A lysine on a loop supplies the only positively charged side chain at this site, among leucines, a tryptophan and many small residues. The target is an alkaline proteinase inhibitor/outer membrane lipoprotein Omp19 domain-containing protein, possibly just one domain of it, and the binder is an antibody Fv. Every structure and outcome here comes from prediction, with nothing measured at the bench.

Target sequence: MIHNGCTYRTIAWLLVTFMMFFGDLAMASSLKLADPSQLAGKWQATLIANGGSPESQASTVCTLVLHANQTLGEGAECLSAWLGEQTTGWFTEPDGLAITGPEGSKVLFFSQHRDGFYQSTLKSGLIITLQR

Starting Fv: VH: EVQLQESGPSLVKPSQTLSLTCSVTGDSISNDFWSWIRKFPGNKLEYMGYIDDDGDKYYHPSLKSRISITRDTSKNQYYLQLNSVTTEDTATYYCASDYNGVWGAGTTVTVSS VL: DIVLTQSPATLSVTPGDSVSLSCRASQSIIFALHWYQQKSHESPRLLIKYTKQSVSGIPSRFSGSGSGTDFTLSINSVETEDFGMYFCQQLFKPPMTFGGGTKLEIK

Structure prediction before any mutation:
Amino acid sequence: MIHNGCTYRTIAWLLVTFMMFFGDLAMASSLKLADPSQLAGKWQATLIANGGSPESQASTVCTLVLHANQTLGEGAECLSAWLGEQTTGWFTEPDGLAITGPEGSKVLFFSQHRDGFYQSTLKSGLIITLQR
Amino acid sequence: EVQLQESGPSLVKPSQTLSLTCSVTGDSISNDFWSWIRKFPGNKLEYMGYIDDDGDKYYHPSLKSRISITRDTSKNQYYLQLNSVTTEDTATYYCASDYNGVWGAGTTVTVSS
Amino acid sequence: DIVLTQSPATLSVTPGDSVSLSCRASQSIIFALHWYQQKSHESPRLLIKYTKQSVSGIPSRFSGSGSGTDFTLSINSVETEDFGMYFCQQLFKPPMTFGGGTKLEIK
């Protein structure tokens, strides 16, 4: 499990403060928090084994719905099964998005690798991708 | 190619601290989960704990009060300390890369008076 | 802790036989399971990663299958160098526990 127990509020404030002029640089900055409505919708979530040839690579796929109100819809139970932890919500972070559990703590962080593609590596060495 | 080698004492007295070193070549210890595993007489394997690529640690609950796993990234080494050993800690100790599935040769540690 | 139960404890075969070794998990580990071989006086050797992924240098007669809680290591046409202990390990959730092993021995 990667980054368990870390709260988004604390990290986000530290990152913003550390970057200096974040508010002043918003007009020219490439660092943006995506509006939840921009990421809401259906995503293909894929759990894959890291490495190996495509023909022998173990994988499984779920449809994951991110609601604009920052709750998880379809696929939340599938993601929970993959993590071994309950997942109920999500929120945006700079360069990524985080999945949360019932009490709001961060369970998983996805790094954005490109538009419409996010990735997280688990403690098991497995990878979850979100793609649309 | 990843290679691991354990080093440390083969004999430790009860109540003392067992200290082992794992030297890693062929990969940086910042790139995997680096574990300590021991094999008891009778072929039972016990996963003791790890230090991961971020330096975060996991200890098996049964050992949590007396185990410490640390690393030195500049030497590409990681370490096991097991405090207050008893004869029940007699085992062959292995260091291993969890993702690569590569193990050291193992070092047999006997705990006796 | 996730418990891995391997069966049978001992499997006696003649070279040339094809065999299957079982590993069952106390809860779903999806496909996060490694298979190891350990011969006398050697360290464990990784045979199969993540249920079915091949490992460089391992003969193709070794293959893995399964998902969830039930996993199988298959050896097609056992050779004399294959005798020894076989362990499964789960990597789904710490501690990354091991099965009790299956001893493959000559009949």
């Amino acid at each position: 499990m990667i980054h368990n127990g870390c709260t988004y509020r604390t990290i986000a404030w530290l990152l913003v403060t550390f970057m200096m002029f974040f508010g002043d640089l918003a007009m020219a900055s490439s660092l943006k928090l995506a509006d939840p409505s921009q990421l809401a919708g259906k995503w293909q979530a894929t759990l894959i084994a890291n490495g190996g040839s495509p023909e022998s690579q173990a994988s499984t796929v779920c449809t994951l719905v991110l609601h604009a109100n920052q709750t998880l819809g379809e696929g939340a139970e599938c993601l929970s099964a993959w993590l071994g932890e309950q997942t109920t919500g999500w929120f945006t972070e700079p360069d990524g998005l985080a999945i949360t559990g019932p009490e709001g703590s961060k369970v998983l962080f996805f790094s954005q690798h490109r538009d419409g593609f996010y990735q997280s590596t688990l403690k098991s060495g497995l990878i979850i991708t979100l793609q649309r | 190619e990843v290679q691991l080698q354990e080093s440390g004492p083969s004999l430790v007295k009860p109540s003392q601290t067992l200290s082992l070193t794992c030297s890693v070549t062929g990969d940086s210890i910042s790139n995997d989960f680096w574990s300590w595993i021991r094999k008891f007489p009778g072929n039972k394997l016990e996963y003791m704990g790890y230090i991961d690529d971020d330096g975060d640690k996991y200890y098996h609950p049964s050992l949590k009060s007396r185990i410490s796993i640390t690393r030195d990234t500049s030497k590409n080494q990681y370490y096991l300390q097991l405090n207050s050993v008893t004869t029940e800690d007699t085992a062959t100790y292995y260091c291993a890369s969890d993702y690569n599935g590569v193990w050291g040769a193992g070092t047999t540690v006997t705990v006796s008076s | 802790d996730i418990v891995l139960t391997q069966s049978p404890a001992t499997l006696s075969v003649t070279p040339g036989d094809s065999v299957s070794l079982s590993c069952r998990a106390s809860q779903s580990i999806i496909f996060a399971l490694h298979w190891y071989q350990q011969k006398s006086h050697e360290s464990p050797r990784l045979l199969i990663k993540y249920t079915k992924q091949s490992v460089s240098g391992i003969p193709s007669r070794f293959s893995g299958s399964g998902s969830g809680t039930d996993f199988t290591l298959s050896i097609n046409s056992v050779e004399t160098e294959d005798f020894g202990m076989y362990f499964c390990q789960q990597l789904f959730k710490p501690p990354m526990t091991f099965g009790g092993g299956t001893k493959l021995e000559i009949k």

Residues are numbered sequentially along each chain, without an antibody numbering scheme, and binder residues are marked heavy or light. In the starting model, heavy F33 packs against target K123, heavy D52 forms a salt bridge with it, and heavy Y99 lies against target G125. Light I30 and F92 meet target W82, while light F31 covers target L47, I48, A49, A58, S59 and L126. Light Y50, K52 and Q53 contact the neighboring stretches of the target. This design is the current lead.

The first mutant, light S54L in CDR-L2, leaves predicted binding unchanged. The serine only grazes target S56, and the leucine finds no lasting partner. Light Y50 picks up packing against target G125, with no net benefit, and the substitution is not kept.

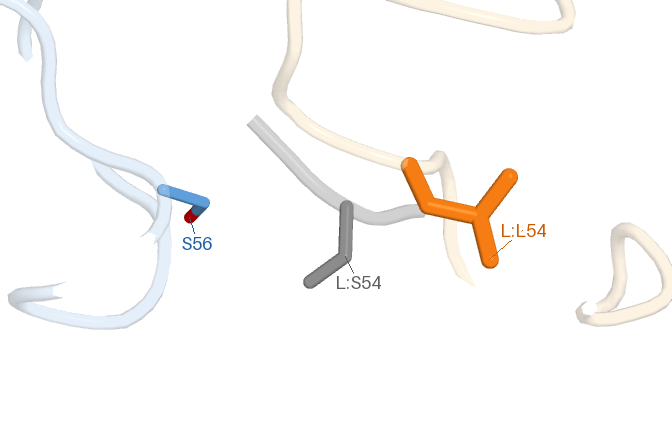
Light S54L beside target S56, with the old side chain gray, the new one orange and target residues blue. The close-ups each come from a single predicted structure, whose polar contacts are dashed; the description keeps to bonds found in a majority of the models.

Heavy D52E, in CDR-H2, is predicted to destabilize the complex. Both acids form a salt bridge with target K123, and light Q53 gains a contact with target G52, so the contacts do not explain the decline. The longer, more flexible glutamate may be costlier to hold in place. Aspartate stays.

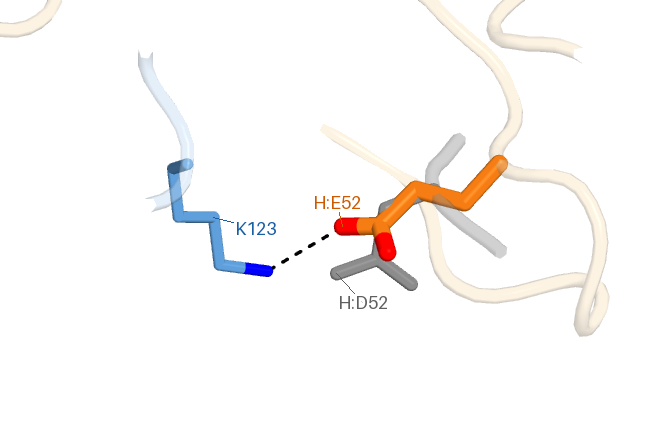
Heavy D52E with target K123.

With light K52N, in CDR-L2, predicted binding is much weaker. The lysine packs against target S56 and A58, whereas the mutant cannot be placed reliably on the target. Asparagine lacks both the reach and the charge of lysine, and either could matter. The current lead stands.

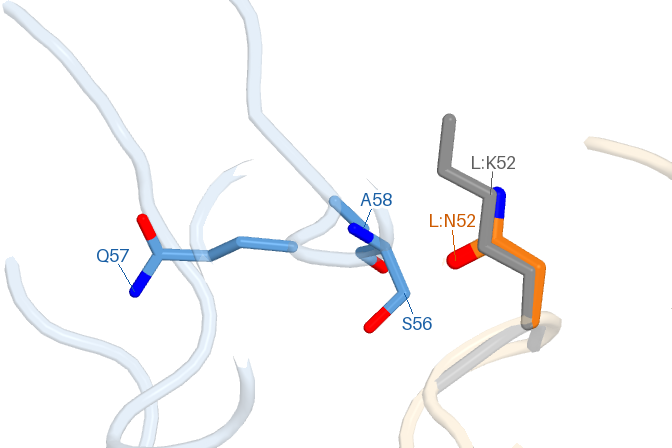
Light K52N, laid onto the earlier design's pose, with target S56, Q57 and A58.

Light S54N makes no appreciable difference to predicted affinity. Asparagine brushes target S56 much as serine does. The binder shifts on the target and light Q53 meets target G52, but the mutant is not adopted.

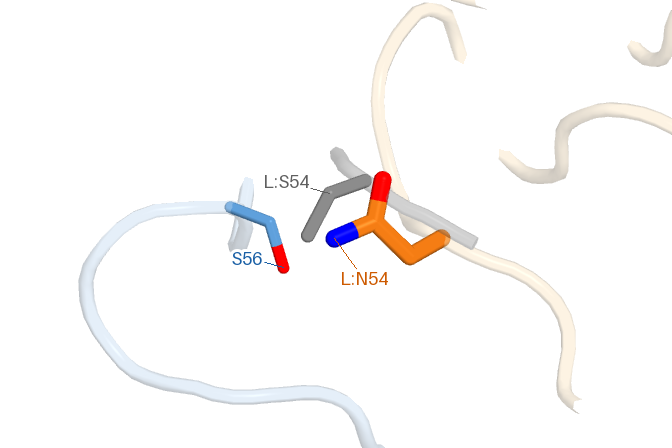
Light S54N next to target S56.

Predicted binding is also unchanged by light S54T, so serine remains. Threonine keeps the same faint contact with target S56. Since nonpolar, amide and hydroxyl side chains all fare alike, this position probably lies at the margin of the interface.

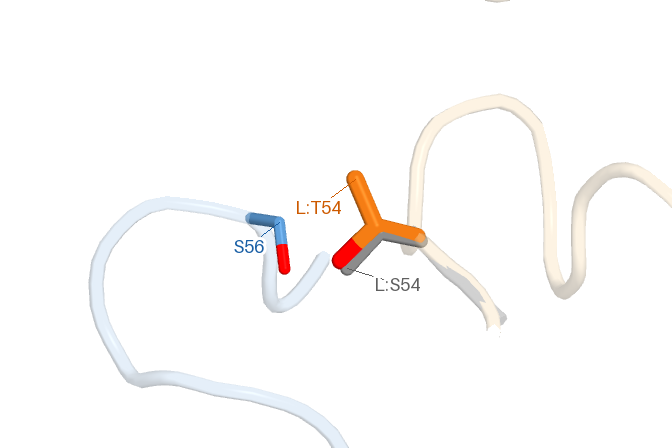
Light S54T and target S56.

The next mutant combines heavy Y99N in CDR-H3 with light F92L and M96Q in CDR-L3, and its predicted affinity is lower. Heavy N99 loses the tyrosine's contact with target G125. Light F92 rests on target W82 and G84, but leucine only skims A81, W82 and L126. Light Q96 gives up the methionine's slight contact with target K123. Removing two aromatic rings is a plausible cause, though the substitutions cannot be judged separately. None is kept.

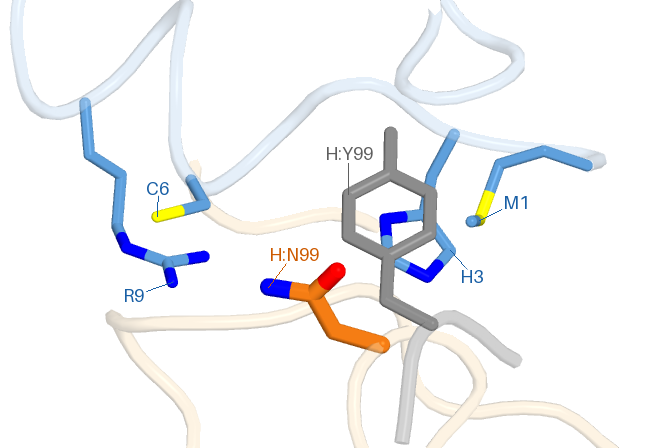
Heavy Y99N, with the old binder laid onto the new pose and target M1, H3, C6 and R9 drawn.

Together, heavy F33L in CDR-H1, heavy Y99F and light S54N are predicted to stabilize the complex greatly. The binder settles into a shifted position. Heavy L33 makes only light contact with target K123, where phenylalanine packed against it, while heavy F99 now spans target K123, S124 and G125 instead of G125 alone. Light N54 still grazes target S56. The smaller residue at heavy 33 may let the ring at heavy 99 sit more fully on the target, but neither heavy substitution is tested alone. This mutant becomes the current lead, with all three substitutions carried forward.

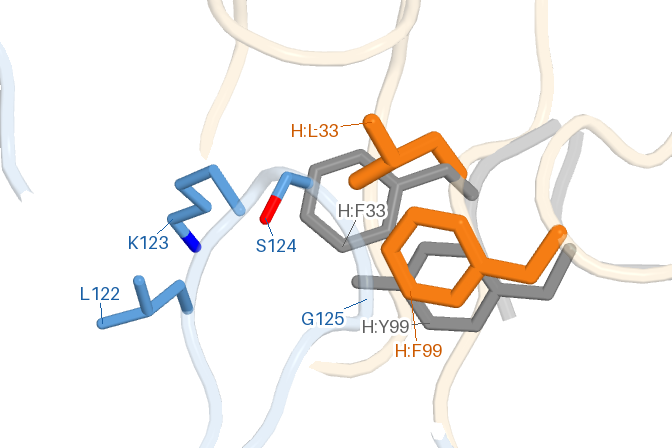
Heavy Y99F and F33L with target L122, K123, S124 and G125.

Light F92M reduces predicted binding. Methionine still packs against target W82 but loses G84. A flat, rigid ring probably covers a tryptophan and an exposed glycine backbone better than a flexible chain can, and phenylalanine is retained.

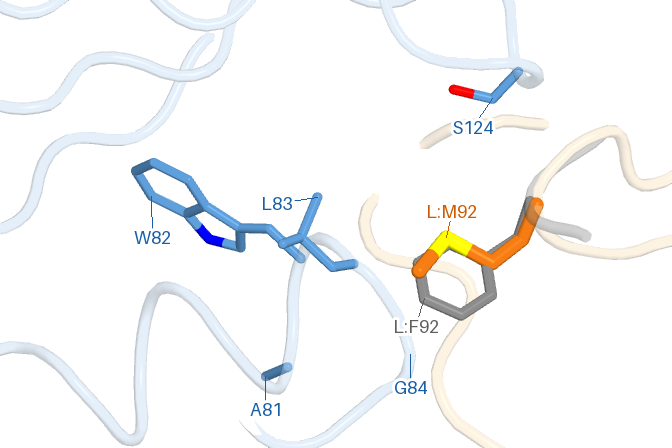
Light F92M with target A81, W82, L83, G84 and S124.

For heavy L33P, predicted affinity is lower than for the current lead. The faint contact with target K123 disappears and the binder moves. Proline restricts the backbone and removes its amide hydrogen, which may disturb CDR-H1. Leucine stays.

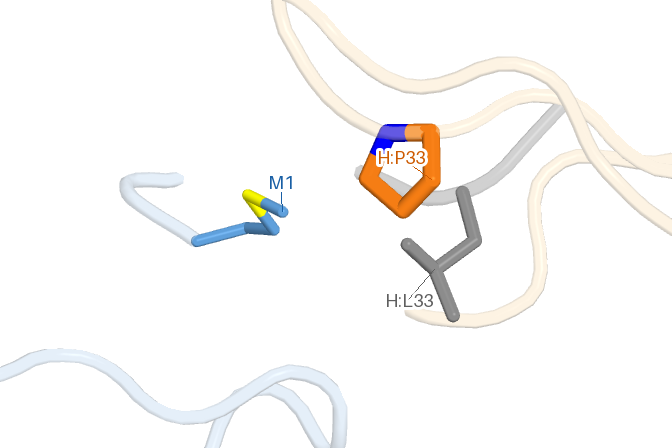
Heavy L33P, with the old binder laid onto the new pose and target M1 drawn.

A mutant carrying heavy L33I, light I30M in CDR-L1 and light N54P is predicted to destabilize the complex severely. Heavy I33 packs more closely against target K123, light M30 keeps target L47 and W82, and light P54 still brushes target S56. Light L91 gains packing on target S124 as heavy F99 loses it, and light K93 gains a hydrogen bond to the backbone of target G84. These contacts offer no clear reason for so large a drop, and no single substitution can be blamed. All three are discarded.

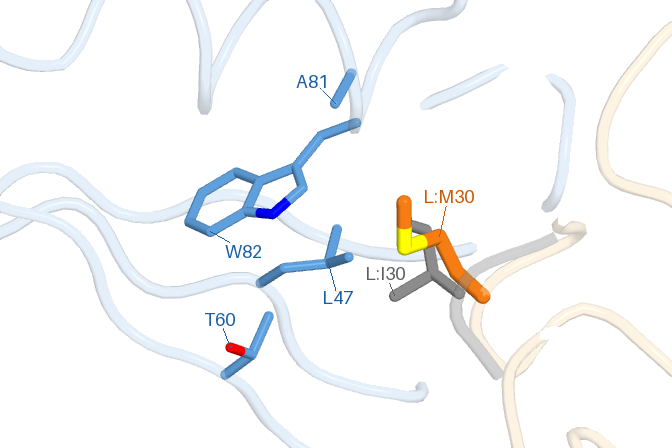
Light I30M with target L47, T60, A81 and W82.

Heavy Y50D in CDR-H2, light A32L in CDR-L1 and light F92G together make predicted binding far weaker. In the current lead, heavy Y50 lightly touches target K123, light A32 sits just at target S124 and L126, and light F92 covers target W82 and G84. The mutant has no dependable modelled placement. Loss of the light 92 ring, crowding at light 32 and the added charge could each contribute. The current lead is kept.

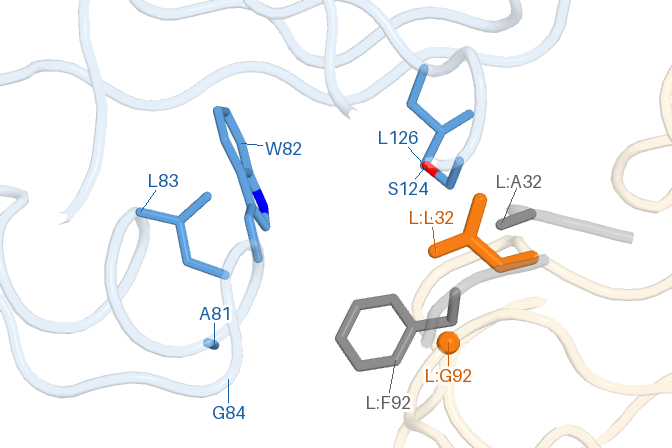
Light F92G and A32L with target A81, W82, L83, G84, S124 and L126.

Light L91S, in CDR-L3, gives weaker predicted binding and is set aside. Both side chains make only marginal contact with target S124, but heavy F99 loses its packing there. The leucine may therefore help indirectly, by supporting the neighboring CDR-H3.

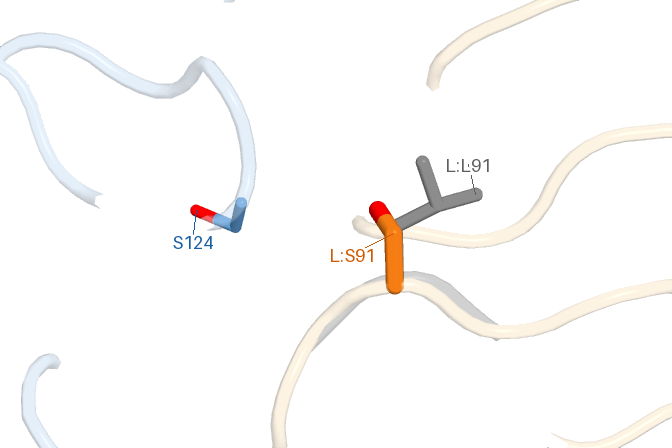
Light L91S beside target S124.

Heavy F99Y restores the original tyrosine, and predicted binding is improved. The ring keeps its packing on target K123, S124 and G125, and the residue adds a hydrogen bond to the K123 backbone, plausibly through its hydroxyl. Light Q53 also gains a hydrogen bond to the backbone of target A49. This mutant becomes the current lead. The earlier large gain evidently does not need phenylalanine here, and light S54N alone is neutral, which points to heavy F33L, by itself or with light N54.

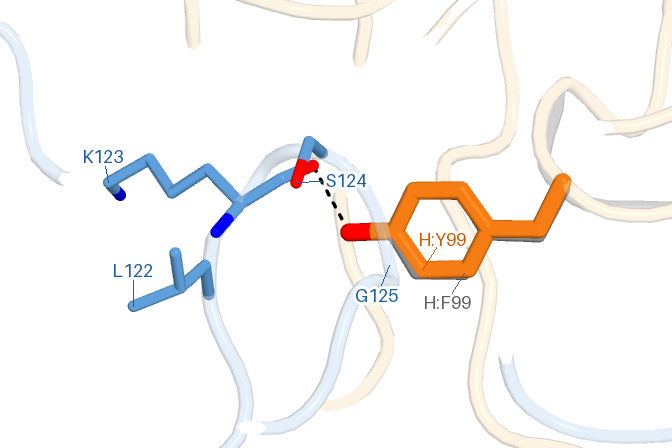
Heavy F99Y with target L122, K123, S124 and G125.

With heavy Y50F, light F31G and light Y50F combined, predicted affinity is far lower. Glycine removes the light F31 ring, which lies across the nonpolar patch around target L47, A49 and L126. Light Y50 packs against target A49, G125 and L126 and hydrogen-bonds to the S124 backbone, and phenylalanine has no hydroxyl to offer. Heavy Y50 only grazes target K123. No reliable complex emerges for the mutant, and it is dropped.

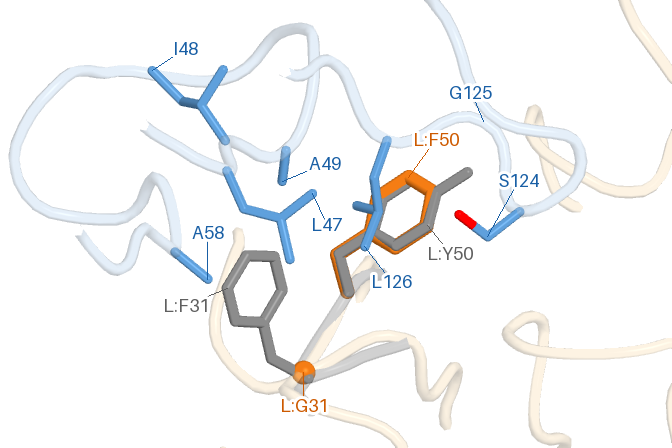
Light Y50F and F31G, laid onto the earlier design's pose, with target L47, I48, A49, A58, S124, G125 and L126.

Heavy Y50F on its own leaves predicted binding essentially unchanged, and tyrosine stays. Phenylalanine packs more closely against target K123 without any benefit. This suggests that the previous mutant's decline comes from one or both of its light-chain substitutions.

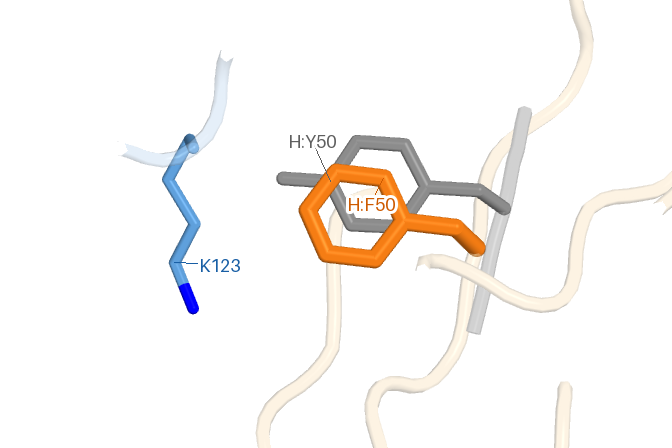
Heavy Y50F next to target K123.

The best design overall is the one produced by heavy F99Y. It differs from the start only by heavy F33L and light S54N, its predicted binding is much stronger, and its interface is modelled with confidence.

Final Fv: VH: EVQLQESGPSLVKPSQTLSLTCSVTGDSISNDLWSWIRKFPGNKLEYMGYIDDDGDKYYHPSLKSRISITRDTSKNQYYLQLNSVTTEDTATYYCASDYNGVWGAGTTVTVSS VL: DIVLTQSPATLSVTPGDSVSLSCRASQSIIFALHWYQQKSHESPRLLIKYTKQNVSGIPSRFSGSGSGTDFTLSINSVETEDFGMYFCQQLFKPPMTFGGGTKLEIK

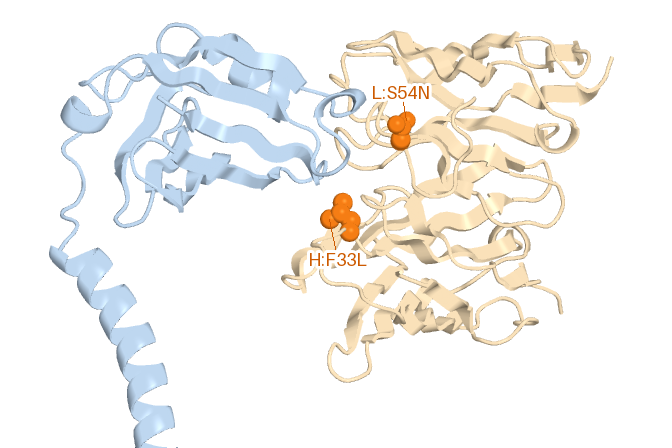
The whole final complex, with the target pale blue, the binder pale orange and side chains that differ from the start as orange spheres.

For this target, the predictions favor aromatic rings laid over nonpolar patches and exposed backbone. Tyrosine at heavy 99 covers target K123 to G125 and hydrogen-bonds to the backbone, while phenylalanine at light 92 covers target W82 and G84. Light F31 and Y50 carry the patch around target A49 and L126, although their separate importance is unresolved, and light I30 adds nonpolar contact with target L47 and W82. In CDR-L2, lysine is favored over asparagine at light 52. Light Q53, never substituted, hydrogen-bonds to the target backbone at A49, N50, G51 and S56.

Around this core, the predictions favor leucine at light 91 and, less certainly, at heavy 33. Aspartate is preferred to glutamate at heavy 52 in the starting design, though its salt bridge is not among the final design's main contacts. Light 54 tolerates serine, threonine, asparagine or leucine, and heavy 50 accepts tyrosine or phenylalanine. The changes to avoid, on these predictions, are proline at heavy 33 and replacing the interface rings with small or flexible side chains.